Student: The target is the Type II toxin-antitoxin system VapC family toxin from Gemmatimonadales bacterium, and the binder is a minibinder of 65 residues.
Target sequence: MLPGGAGGRTPSASAREHGSRGTSDESGAARDSHAPPEASEAHRTRYAGTGRSGTLSGRPRRVSAAYVDTSAIVSITFVEAGADEIVRRLRGCRDLMSSNLLEAELRSVCAREGKPFPGDLVSGFSWVQPNRPLSAEMRTALRAGYLRGADLWHVACALYVARRPSDVSFITLDERQAEVAAALNFRIA
Starting binder sequence: MESYEEFYQKLSEEQKKELKRLFDEFLKKRGEEAYNSIDFLYFLYRLAKNPEKAPDFMKEFLKQL

This is the structural model for those sequences.
Amino acid sequence: MLPGGAGGRTPSASAREHGSRGTSDESGAARDSHAPPEASEAHRTRYAGTGRSGTLSGRPRRVSAAYVDTSAIVSITFVEAGADEIVRRLRGCRDLMSSNLLEAELRSVCAREGKPFPGDLVSGFSWVQPNRPLSAEMRTALRAGYLRGADLWHVACALYVARRPSDVSFITLDERQAEVAAALNFRIA
Amino acid sequence: MESYEEFYQKLSEEQKKELKRLFDEFLKKRGEEAYNSIDFLYFLYRLAKNPEKAPDFMKEFLKQL
């Protein structure tokens, strides 16, 4: 989707007990009910055209999607511990997603280390572009555990784009981020 | 020497296709599943870090350049 996802935001009419139910800007967390349909519009990706080269077509089955944290791509780029497992997990996924923060972080690390930016590595990604603040998603993620700002942003984007977290693998080498994602029902293994 | 990433970016499209074909054949001979582009790029990054472990097909490919 171009201008970001279909997720909504906005406050809830009542308790926070069931967590982030409270945003009802539009359907309160749009995340509840329908989900960005998969295959058909989850690639509302909008400028996702830049990462669609790996998107399947001609297949009539559910798309296996992954949200990729910066730590995972950095590990591959620099051949760090854990990279073999990350690559293995990515093989099972057809739609690889992230947010533009990943590009910023990866460009920054590469510049610091004197390594060229690995554009081919991420050229097939679909880029999540939220069309609203992700305050509700951030609150939901923080209720499951503490995350630093950049890590929180990635989890919030994954919540924003996922129809249900269980439809999306969250790929990271950060243990705390993985624990929070697991508590939110993203696929971790 | 330049990194394998920089080396790969200088290859022609035909050379890139041939290298990918050789890599796919290499994986098939080892009984591995089909790869995606990330598998291939990670292979190049690993070679940049440990060039002495390059498989024979890669050593031959380099000689033909």

Tutor: All the structures and binding effects we discuss are computed predictions; none has been measured.

Student: The starting design is the first incumbent. On its helix 3, does I38K make the binder–target association less stable?

Tutor: Yes, the association is predicted to become much less stable, so the incumbent stays. The binder's I38 rests against L90 and L121 of the target. The model finds no reliable placement for K38. A likely reason is that a charged lysine suits this nonpolar spot poorly.

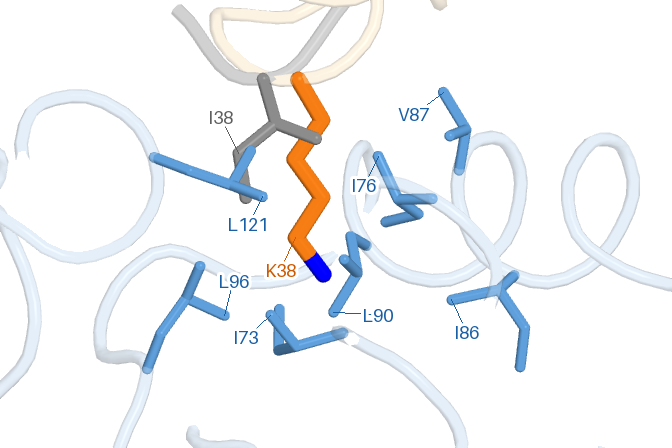
Replacement I38K near target residues L90 and L121, with the old side chain in gray, the new one in orange and the target's residues in blue. Only one of the repeated predictions is pictured each time, with dashes for its possible hydrogen bonds; a bond that most other predictions lack is treated as absent in the text.

Student: True or false: with Y42F/Y45E, both on helix 3, the binder no longer binds the target as well as the incumbent.

Tutor: True, it is predicted to bind far less well, and neither replacement is kept. Y42 sits among the target's I76, V79, A83, D84 and V87 and hydrogen-bonds to D84; Y45 covers I76 and T77. Neither new side chain is placed with confidence. F42 has no hydroxyl for a hydrogen bond, which may contribute, but the pair can't be separated.

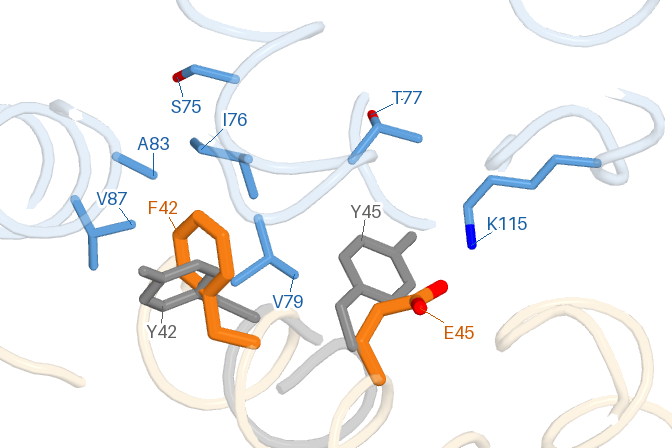
Replacements Y42F/Y45E near target residues I76, T77, V79, A83 and V87.

Student: Does D39Y/Y42W, also on helix 3, bring about stronger binding than the incumbent's?

Tutor: No, binding is predicted to weaken greatly, and the incumbent stays. D39 forms a salt bridge with the target's R91, and Y42 has the contacts I just described. Again the model can't settle either new side chain. Tyrosine at 39 has no negative charge to pair with R91, a plausible part of the loss, though W42 may matter as much.

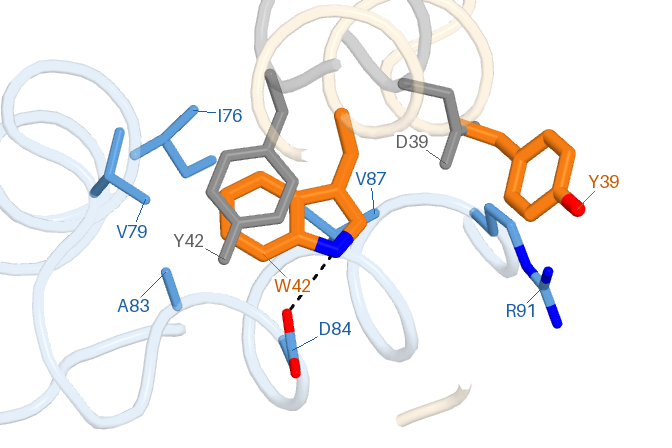
Replacements D39Y/Y42W near target residues I76, V79, A83, D84, V87 and R91.

Student: Does E33K/Y45R make the association less stable? Position 33 is in a loop, and 45 is on helix 3.

Tutor: No, the association is predicted to become far more stable, so both replacements are carried forward. E33 has no steady contact with the target, and K33 only grazes R91. Y45 lies on I76 and T77, whereas R45 reaches T77 and L121 and forms a salt bridge with the target's D120. That pairing of opposite charges probably helps. Elsewhere, the binder's Y4 gains a hydrogen bond to D120, while E5 gives up its salt bridge with K115 and moves onto P116. No trial separates the two replacements.

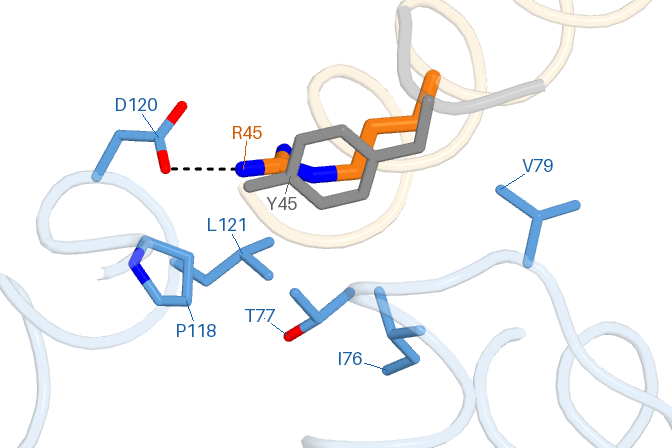
Replacement Y45R near target residues I76, T77, D120 and L121.

Student: True or false: with Y42K, the binder no longer binds the target as well as the incumbent.

Tutor: True, it is predicted to bind far less well, and the incumbent stays. Here the change at 42 is alone, so the loss belongs to it. Tyrosine fills a largely nonpolar site and hydrogen-bonds to the target's D84. K42 has no dependable placement; its charge near D84 evidently doesn't make up for the lost aromatic ring.

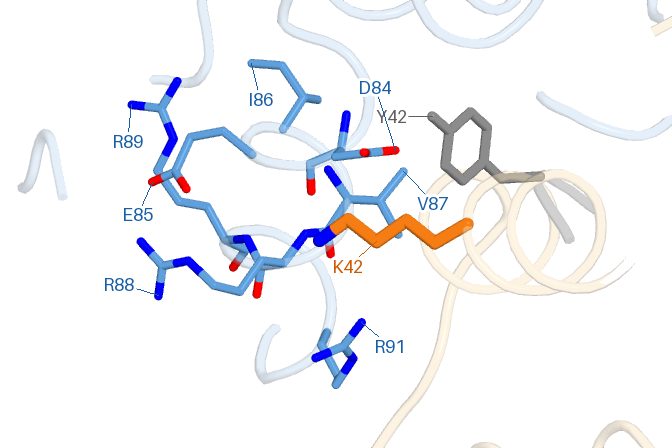
Replacement Y42K near target residues D84, V87, R88 and R91.

Student: Does E32A/Y35I, in the loop before helix 3, bring about stronger binding than the incumbent's?

Tutor: No; predicted binding roughly matches the incumbent's, which stays. E32 has a salt bridge with the target's R91, while A32 merely lies against that residue. I35 keeps the backbone hydrogen bond with R91 and the contacts with G92 and R94, and adds V63. Those retained and added contacts may offset the lost salt bridge.

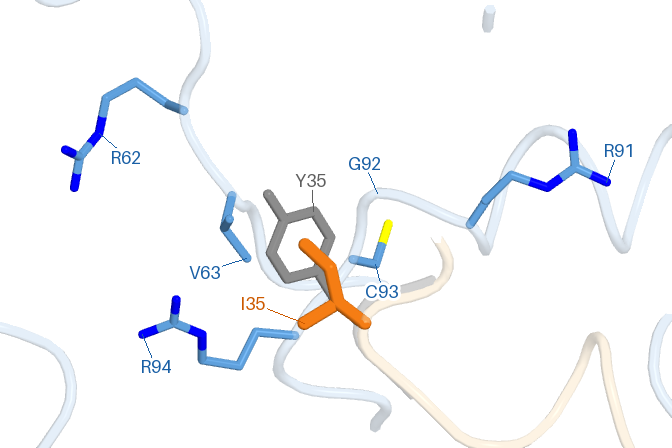
Replacement Y35I near target residues V63, R91, G92 and R94.

Student: Does L41F/R46E, on helix 3, make the association less stable?

Tutor: Yes, much less stable by prediction, so neither is adopted. L41 covers the target's D120 and L121; F41 shifts to I76 and L121. The binder's R46 lightly touches V79 and D84, while E46 makes no steady contact. Glutamate shares D84's negative charge, which may disfavor it there. The pose also moves and Y4 loses its hydrogen bond to D120, so the blame can't be divided.

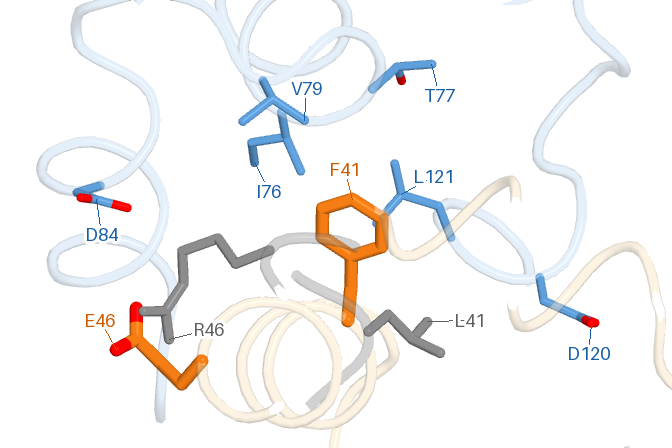
Replacements L41F/R46E near target residues I76, V79, D84, D120 and L121.

Student: True or false: with A34P/D39A, the binder no longer binds the target as well as the incumbent. Position 34 is in the loop, 39 on helix 3.

Tutor: False; it is predicted to bind about as well, though not better, so the incumbent stays. P34 grazes the target's R91 just as A34 does. D39 has a salt bridge with R91 and touches V87; A39 keeps only nonpolar contact with R91. The pose shifts, and Y35 gains a hydrogen bond to R91, which may compensate.

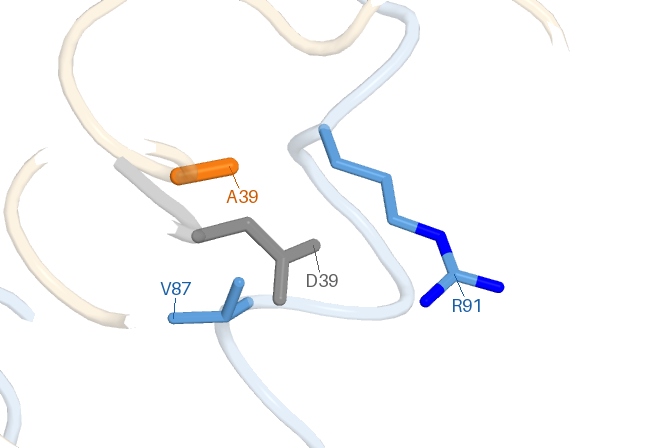
Replacement D39A near target residues V87 and R91.

Student: Does Q15E, on helix 2, bring about stronger binding than the incumbent's?

Tutor: Yes, stronger binding is predicted, and Q15E joins E33K/Y45R in the incumbent. Yet neither Q15 nor E15 has a steady contact with the target. The binder adopts a different pose, but the contacts at this position don't explain the gain.

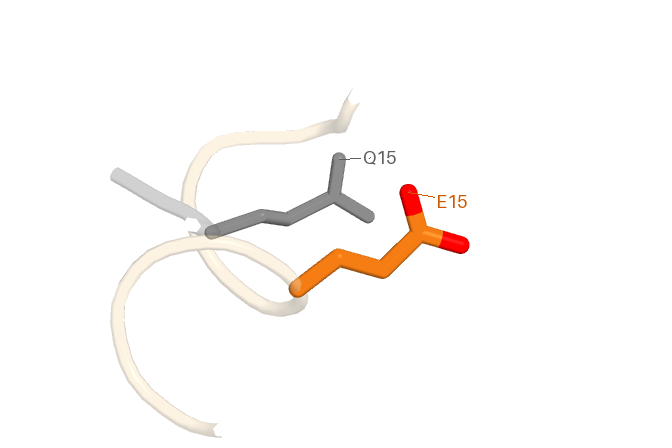
Replacement Q15E, with the earlier binder laid onto the new pose and no target residue close enough to be drawn.

Student: Does Q9E, on helix 1, make the association less stable?

Tutor: No, predicted stability is about the same, and the incumbent stays. Neither Q9 nor E9 steadily contacts the target. The pose shifts, but the added negative charge brings no clear benefit.

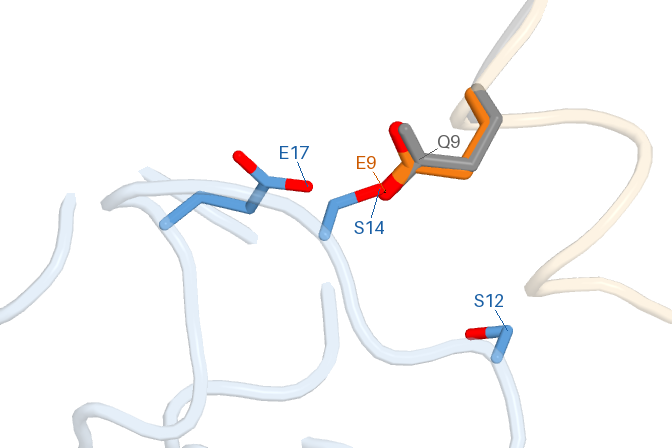
Replacement Q9E, with target residues S12, S14 and E17 drawn.

Student: True or false: with R30K/Y35F, the binder no longer binds the target as well as the incumbent. Position 30 is on helix 2, 35 in the loop.

Tutor: True, it is predicted to bind less well, and the incumbent stays. R30 forms a salt bridge with the target's D84, whereas K30 has no steady contact, even though it keeps the positive charge. Y35 lies on the target's R46; F35 lies on G8 instead, in a different pose. Losing the link to D84 is a reasonable suspect, but the two changes remain entangled.

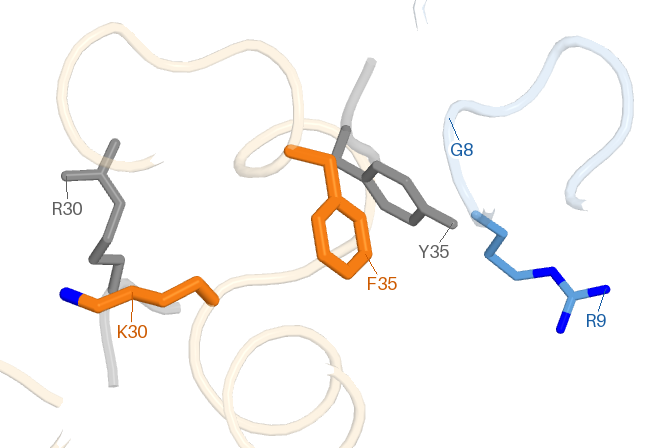
Replacements R30K/Y35F near target residues G8 and R9.

Student: Does Y8M/D39Q bring about stronger binding than the incumbent's? Position 8 is on helix 1, 39 on helix 3.

Tutor: No, binding is predicted to weaken greatly, and the incumbent stays. Position 8 has no steady target contact before or after. D39 pairs with the target's R91 and touches V87, while Q39 only brushes V87. Uncharged glutamine can't replace that salt bridge, and E32 loses its own with R91 as the pose shifts. Those losses may explain the result, but Y8M can't be ruled out.

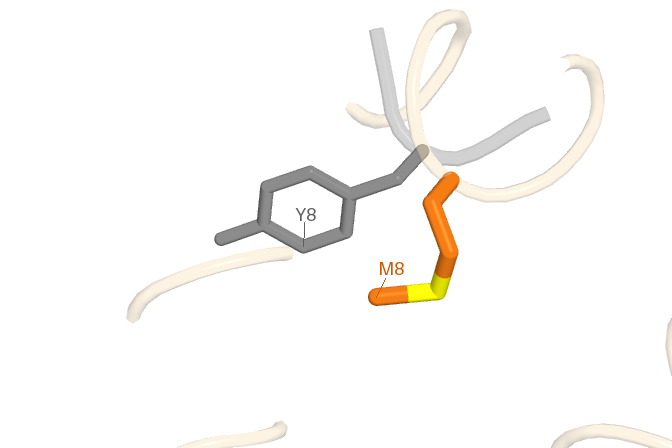
Replacement Y8M, with no target residue close enough to be drawn.

Student: Does E5K, on helix 1, make the association less stable?

Tutor: No, predicted stability is about the same, and the incumbent stays. E5 rests on the target's P36, and K5 has no steady contact. The binder's neighboring Y4 now covers P36, which may be why little changes.

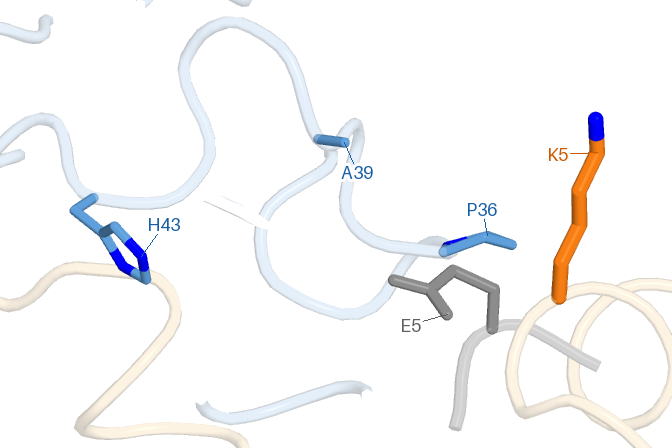
Replacement E5K near target residues P36, A39 and H43.

Student: True or false: with Q64D, on helix 4, the binder no longer binds the target as well as the incumbent.

Tutor: True, it is predicted to bind far less well, so the incumbent stays. Both Q64 and D64 make only slight contact with the target's P116. The whole pose differs, but the local contacts don't account for so large a loss.

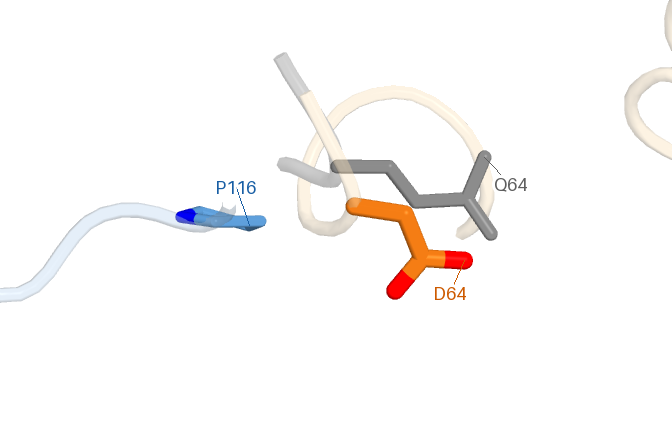
Replacement Q64D near target residue P116.

Student: Does M1W/Y42V bring about stronger binding than the incumbent's? M1 is at the flexible start of the chain, Y42 on helix 3.

Tutor: No, binding is predicted to weaken greatly, and the incumbent stays. M1 touches the target's P116, and W1 has no steady contact. Y42 packs among I76, A83, D84 and V87, with a hydrogen bond to D84; V42 only skims I76 and V87. Valine is smaller and can't form that side-chain hydrogen bond, a likely part of the loss. R30's salt bridge with D84 goes too.

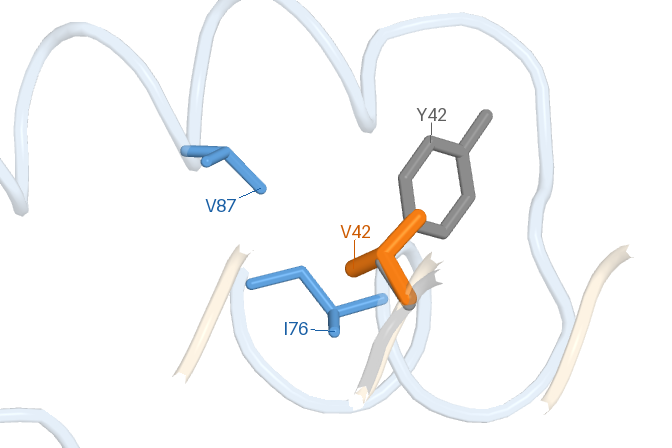
Replacement Y42V near target residues I76 and V87.

Student: Does S37R, at the start of helix 3, make the association less stable?

Tutor: No, predicted stability is about the same, and the incumbent stays. S37 has no steady target contact. R37 hydrogen-bonds to the backbone of the target's D120 and to S123, yet these additions bring no predicted gain, perhaps because the pose shifts as well.

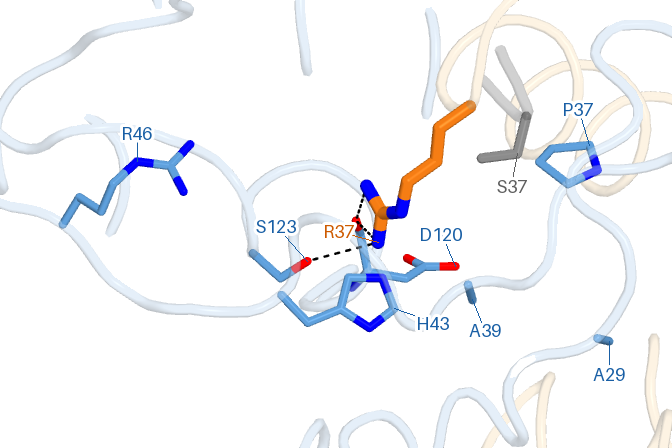
Replacement S37R near target residues D120 and S123.

Student: True or false: with Q9F/D39S, the binder no longer binds the target as well as the incumbent. Position 9 is on helix 1, 39 on helix 3.

Tutor: True, it is predicted to bind far less well, and the incumbent stays. Neither Q9 nor F9 steadily contacts the target. D39 has its salt bridge with R91, while S39 only grazes V87 and R91. Serine is uncharged, so losing that pairing may matter, but F9 could also contribute.

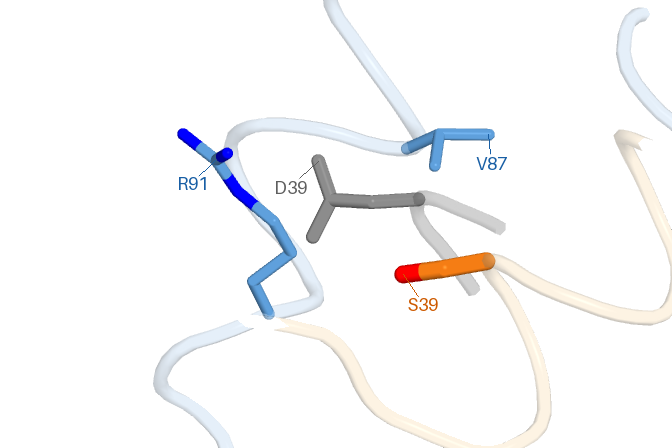
Replacement D39S near target residues V87 and R91.

Student: Which design is the overall best, then?

Tutor: The one carrying E33K/Y45R and Q15E, predicted to bind far better than the starting design.
Final binder sequence: MESYEEFYQKLSEEEKKELKRLFDEFLKKRGEKAYNSIDFLYFLRRLAKNPEKAPDFMKEFLKQL

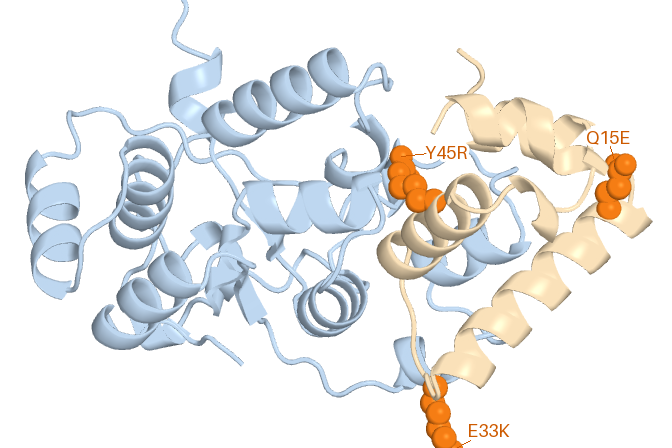
The whole final complex, with the target in pale blue, the binder in pale orange and the side chains that differ from the start as orange spheres.

Student: What does this target want from a binder?

Tutor: The predictions favor a helix 3 that carries most of the interface. Tyrosine at 42 is the clearest preference: it fits among I76, A83, D84 and V87, and phenylalanine, tryptophan, lysine and valine all fare far worse, though only lysine was tried alone. Position 38 favors a nonpolar side chain; lysine there is strongly disfavored.

Arginine at 45 suits the target's D120, although its gain came together with E33K. Basic side chains at 30 and 46 fit beside D84, with arginine apparently better than lysine at 30; both lessons rest on paired changes. Leucine at 41 suits L121, again with paired evidence. Aspartate at 39 pairs with R91, and tyrosine, glutamine and serine there all appear in much weaker pairs. Still, alanine with A34P held level in an earlier incumbent, so that salt bridge isn't strictly required.

The predictions advise against lysine at 38 or 42, and against giving up the acidic partner of R91 without compensation. Positions 5 and 37 look tolerant of the changes tried. Finally, Q15E and Q64D show that a residue with little or no target contact can still shift the prediction, so the whole pose deserves checking after every change.